Reading the interface between a nanobody and a helical face of an ANR family transcriptional regulator

The surface covered here lies mostly on helices, with one loop residue taking part. Its middle is greasy, built from small and medium-sized nonpolar side chains, and charged residues of both signs surround it. A binder has to fill the greasy part and find partners for the charges. The target is an ANR family transcriptional regulator from Gammaproteobacteria, and the sequence used may be only one domain of it.

Target sequence: MSRRPKVDRDVLEEAYRKAAETAAAMERSGNYARAGELWGEAAKQAVTLKQREWCNMRKTYCKTWQGKREKRQ

The binder is a nanobody, a single antibody domain that makes most of its contacts through three loops, CDR1, CDR2 and CDR3. Residues are numbered sequentially along each chain.

Starting nanobody: EVKLVESGGGLVQPGGSLRLSCAASGSSSGPRYMGWYRQTPGKQRDLVADISIGGSTKYGDSVKGRFTISRDNTKNTVYLQMNSLKPEDTAVYYCYGIDSSYDLYWGQGTQVTVSS

On the target, Ala19, Ala25, Met26, Ala33 and Leu38 supply the nonpolar surface. Lys18, Arg34, Glu37 and Glu41 carry the charges, and Asn31 is the loop residue. Nothing here was measured in a laboratory: the structures are computed, and so is every verdict on a mutation. Each variant was compared with the working design, which changed only when a variant ranked better.

The first variant carried Y102D, in CDR3, and its predicted effect was strongly negative. Tyr102 had lain against the target's Ala19, Leu38 and Glu41, with hydrogen bonds from its side chain to Glu41 and from its backbone to Thr22. With Asp there, the model could no longer place the nanobody with confidence. A likely reason is that Asp gives up the aromatic ring and brings a negative charge towards Glu41, which is also negative. The working design kept Tyr102.

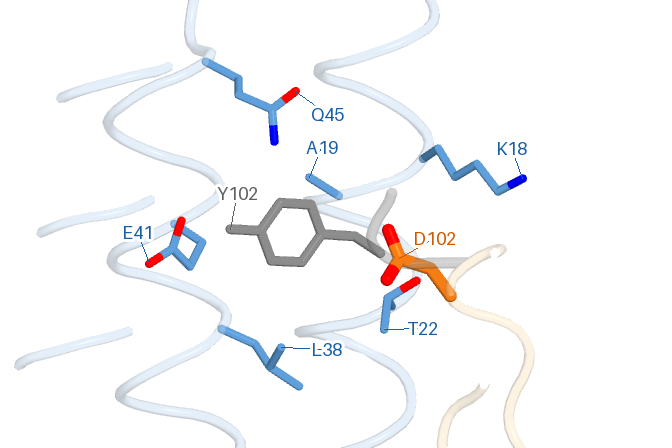
Close-up of Y102D near the target's Ala19, Leu38 and Glu41, with the old side chain in gray, the new one in orange and target residues in blue. Here and below, any dashes link polar atoms that lie close in one sampled model; the discussion ignores those that don't recur across predictions.

Next came G30S, in CDR1, and the predicted effect was positive. Neither Gly30 nor Ser30 made a lasting contact with the target, so the contacts don't explain the gain. Ser30 joined the working design.

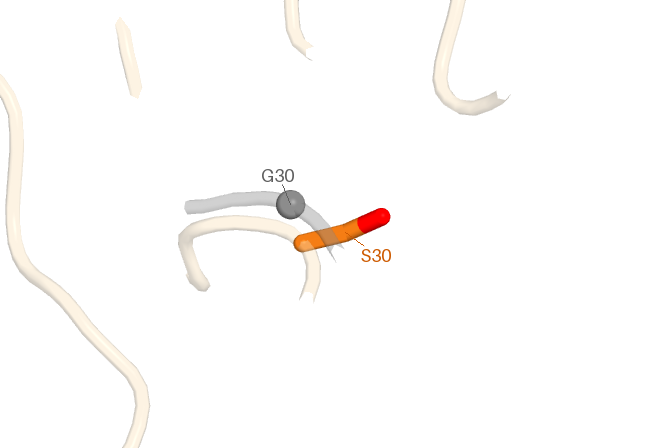
Close-up of G30S in CDR1, with no target residue near enough to be drawn.

P31M changed the neighboring CDR1 residue, and this variant also ranked better. As at position 30, neither the old side chain nor the new one settled against the target, and the contacts leave the improvement unexplained. Met31 was carried forward alongside Ser30.

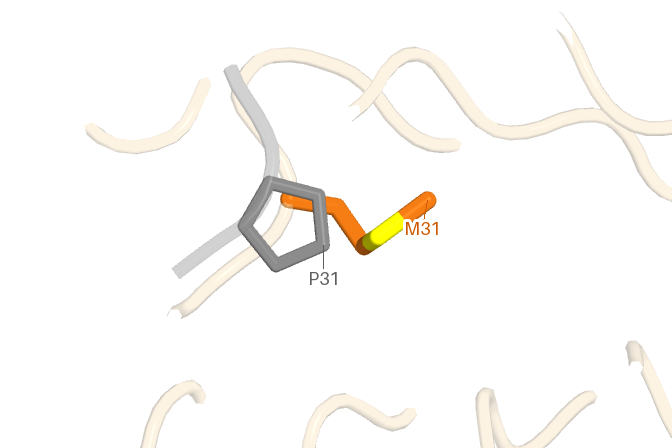
Close-up of P31M in CDR1, with no target residue near enough to be drawn.

Y102F returned to the CDR3 tyrosine and was predicted to be harmless, with no clear change either way. Phe102 kept the contacts with the target's Ala19, Leu38 and Glu41 and the backbone hydrogen bond to Thr22. Only the side chain's hydrogen bond to Glu41 went, which suggests that the ring matters more here than the hydroxyl. With nothing gained, Tyr102 stayed.

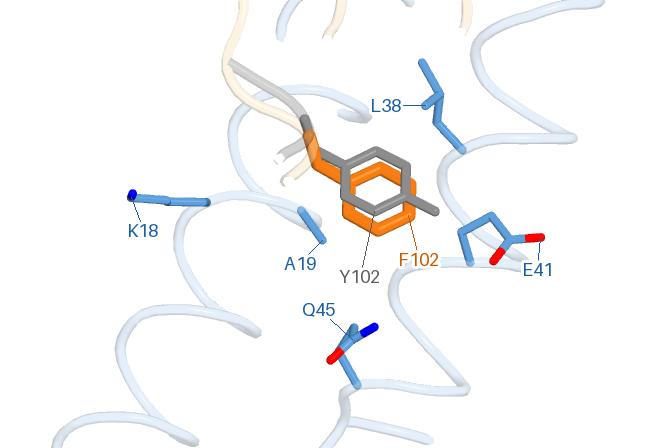
Close-up of Y102F beside the target's Ala19, Leu38 and Glu41.

L104N, near the end of CDR3, was predicted to be very harmful. Leu104 had rested against the target's Met26, one nonpolar side chain on another. Asn is polar and a poor match for that spot, which probably contributed to the loss of a dependable predicted complex. Leu104 remained in the working design.

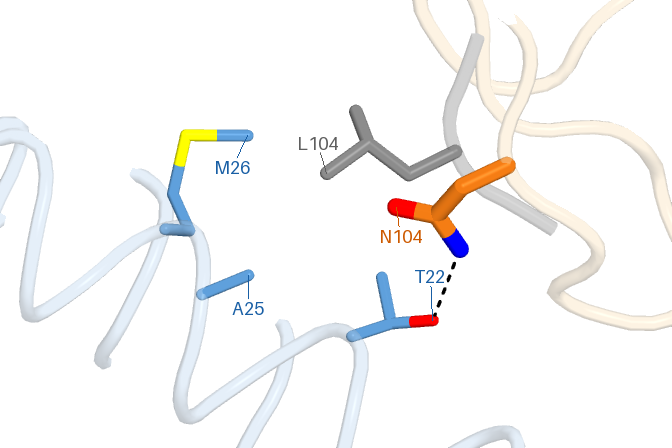
Close-up of L104N near the target's Thr22, Ala25 and Met26.

L104E put a charged side chain at the same position, and it too ranked far worse. Again the contact between Leu104 and the target's Met26 had no trustworthy replacement, because the model was unsure how the variant would sit. Glu's negative charge would be poorly suited to a nonpolar neighbor like Met26. The mutation was dropped.

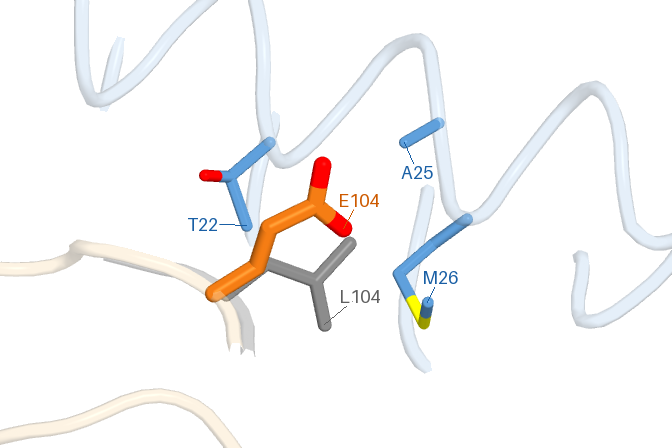
Close-up of L104E laid onto the earlier design's pose, near the target's Thr22, Ala25 and Met26.

D103N, one residue earlier in CDR3, made next to no difference to the predicted ranking. Asp103 had formed a salt bridge with the target's Lys18. Asn103, which has no charge, could not, and was left with only faint contact with Lys18 and Thr22. The salt bridge therefore seems to add little in this model. Asp103 was retained.

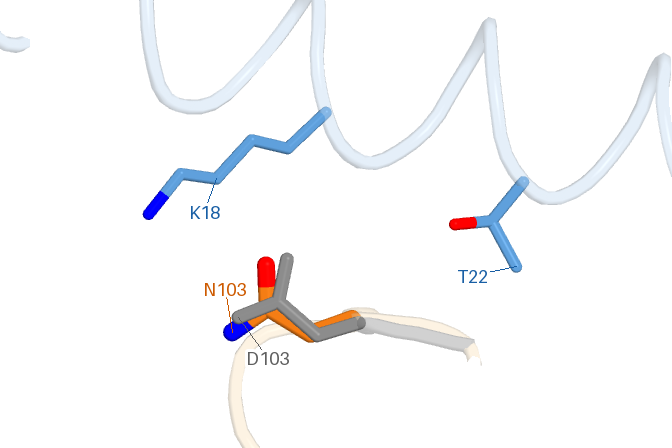
Close-up of D103N near the target's Lys18 and Thr22.

I98N, in the middle of CDR3, had a strongly negative predicted effect. Ile98 had nestled among the target's Thr22, Met26 and Leu38. Once it was replaced by Asn, no reliable arrangement of the two proteins emerged. A polar side chain probably makes a poor substitute for a greasy one between Met26 and Leu38. The working design held on to Ile98.

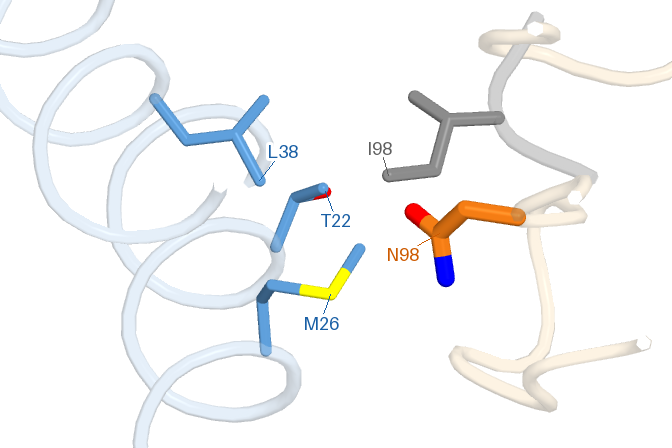
Close-up of I98N among the target's Thr22, Met26 and Leu38.

I98H tried a larger, ring-shaped side chain in that place, and it was also predicted to be very harmful. Ile98's contacts with the target's Thr22, Met26 and Leu38 were not replaced by any the model was sure of. His has a ring but is still polar, so the same mismatch may apply. Ile98 stayed.

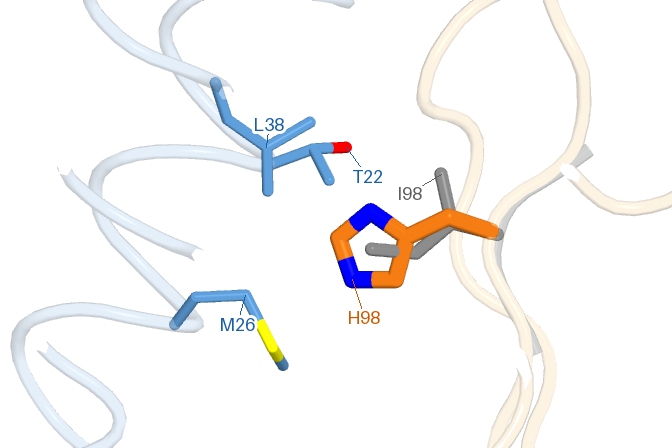
Close-up of I98H laid onto the earlier design's pose, near the target's Thr22, Met26 and Leu38.

Y33L, in CDR1, ranked far worse. Tyr33 had sat against the target's Arg34 and Leu38 and hydrogen-bonded to Glu37. Leu is nonpolar and could still suit Leu38, but its side chain cannot form a hydrogen bond with Glu37. That loss may be part of why the predicted complex became uncertain. Tyr33 was kept.

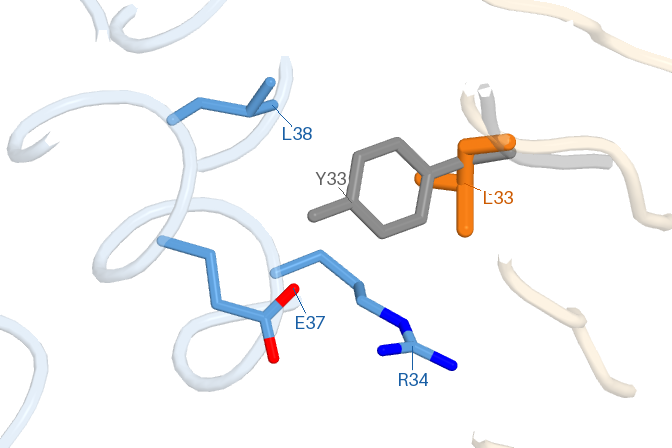
Close-up of Y33L near the target's Arg34, Glu37 and Leu38.

S56A, in CDR2, was a small change with a large, negative predicted effect. Ser56 had hydrogen-bonded to the target's Arg34 through both its side chain and its backbone. Ala56 kept only a glancing contact with Arg34. Ala has no hydroxyl, which accounts for the lost side-chain bond, though not for the lost backbone one. Ser56 remained.

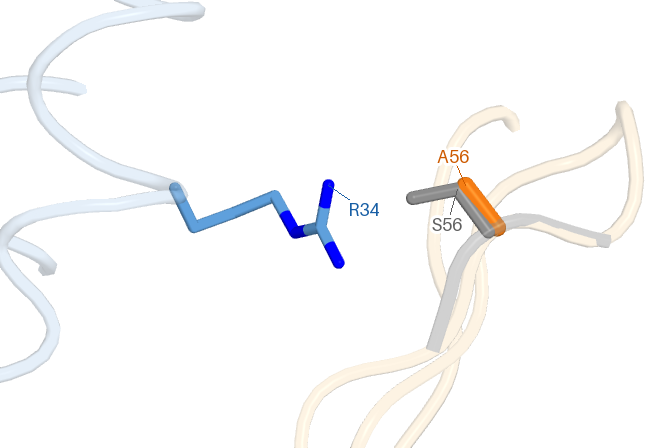
Close-up of S56A beside the target's Arg34.

K58N, also in CDR2, was predicted to be helpful. Lys58 had lain along the target's Ala33, whereas Asn58 formed a hydrogen bond with Asn31 in the target's loop. One polar side chain pairing with another may be the better use of this position. Asn58 entered the working design, joining Ser30 and Met31.

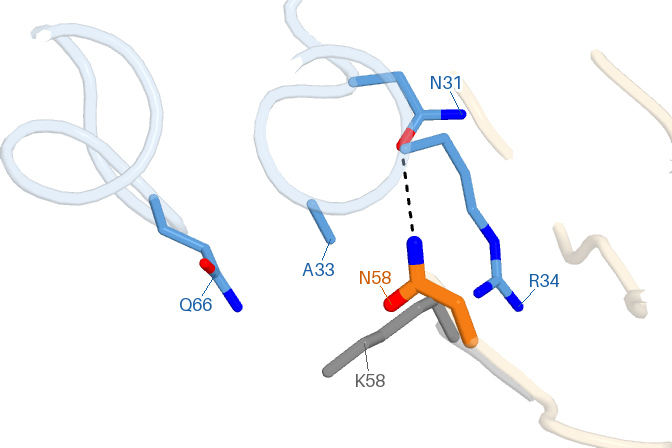
Close-up of K58N near the target's Asn31, Ala33 and Arg34.

L104V kept position 104 nonpolar but made it smaller, and it ranked worse, though the drop was less severe than with Asn or Glu. Val104 touched the target's Thr22 instead of Met26, and nearby Ile98 lost its contact with Leu38. The shorter side chain perhaps fills the space beside Met26 less well. Leu104 stayed in place.

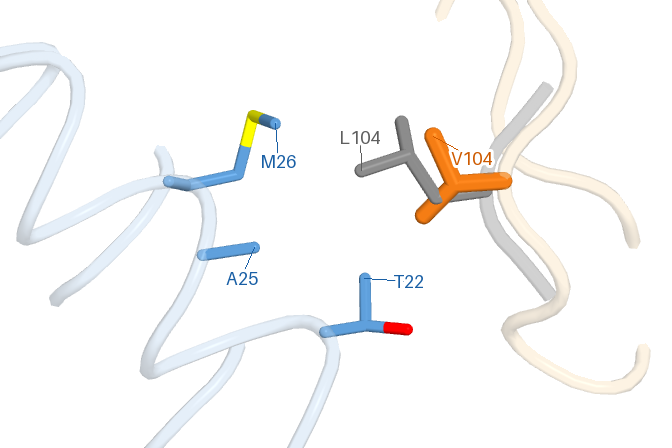
Close-up of L104V near the target's Thr22, Ala25 and Met26.

Y33W swapped one aromatic residue for a larger one, and the predicted effect was strongly negative. Trp33 reproduced all of Tyr33's listed contacts: Arg34, Leu38 and the hydrogen bond to Glu37. The one recorded loss was elsewhere, where Tyr102 no longer met Leu38. Trp's extra bulk may have disturbed the fit, but the contacts don't fully explain so large a drop. Tyr33 was kept again.

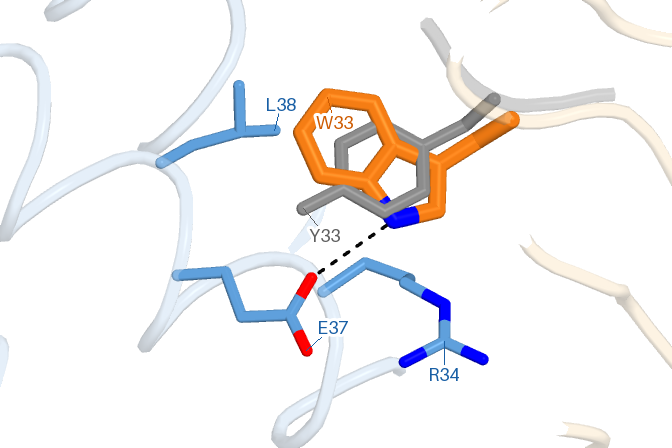
Close-up of Y33W near the target's Arg34, Glu37 and Leu38.

Y102F was then tested again, this time in the working design that contained Asn58, and once more it came out level. Phe102 held on to the target's Ala19, Leu38 and Glu41 and to the backbone bond with Thr22, losing only the side-chain bond to Glu41. The ring again appears to be enough. Tyr102 was left as it was.

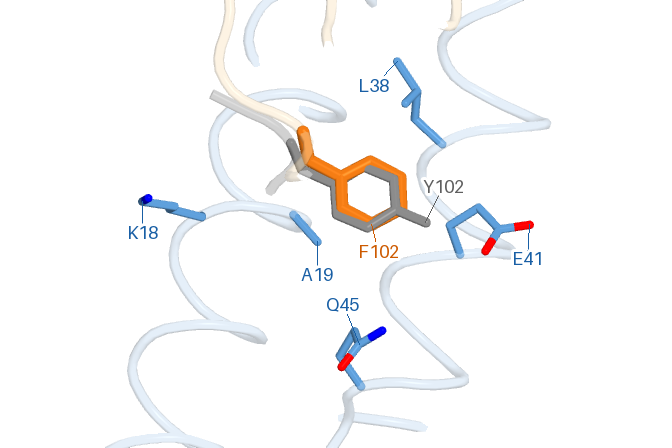
Close-up of Y102F in the design carrying Asn58, beside the target's Ala19, Leu38 and Glu41.

Y96L, in CDR3, was predicted to be very harmful. Leu96 still touched the target's Met26, as Tyr96 had, but its surroundings changed. Leu104 moved from Met26 to Thr22, Ile98 lost Met26, and Asn58 lost its hydrogen bond to Asn31. Leu lacks Tyr's aromatic ring, and that ring may help to hold the neighboring residues in position. The working design kept Tyr96.

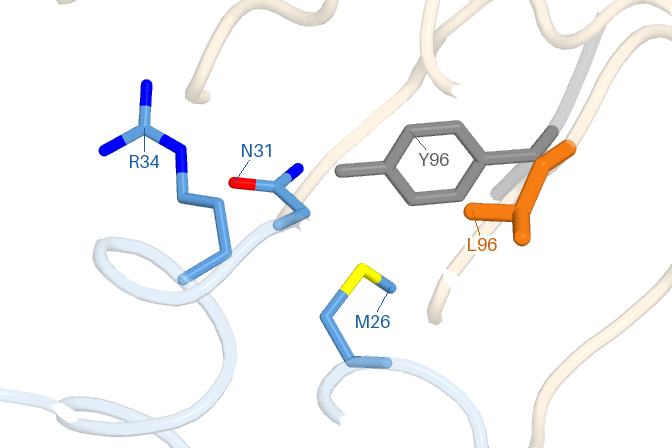
Close-up of Y96L near the target's Met26, Asn31 and Arg34.

The best design overall is therefore the start with G30S, P31M and K58N, and it ranked far better than the start in the predictions.

Final nanobody: EVKLVESGGGLVQPGGSLRLSCAASGSSSSMRYMGWYRQTPGKQRDLVADISIGGSTNYGDSVKGRFTISRDNTKNTVYLQMNSLKPEDTAVYYCYGIDSSYDLYWGQGTQVTVSS

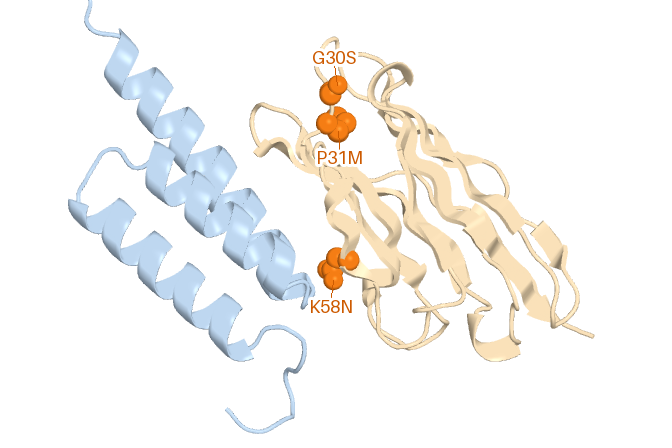
The whole final complex, with the target in pale blue, the nanobody in pale orange and the side chains that differ from the start as orange spheres.

What does this target want from a binder? The predictions favor a nonpolar CDR3 core against Met26, Thr22 and Leu38. Position 98 should stay Ile rather than a polar residue, and position 104 needs a nonpolar side chain the size of Leu, since Val fell short and Asn and Glu did much worse. Position 96 favors Tyr over Leu. Position 102 wants an aromatic ring, either Tyr or Phe, and not the negative charge of Asp near Glu41. Around this core, position 33 is best left as Tyr, since both Leu and Trp were predicted to be costly. Ser56 is worth keeping beside Arg34, and Asn58 suits the loop at Asn31 better than Lys did. The charge at position 103 looks optional, as losing the salt bridge to Lys18 changed little. Ser30 and Met31 are favored too, but for reasons the contacts don't show, so they are poor grounds for a general rule.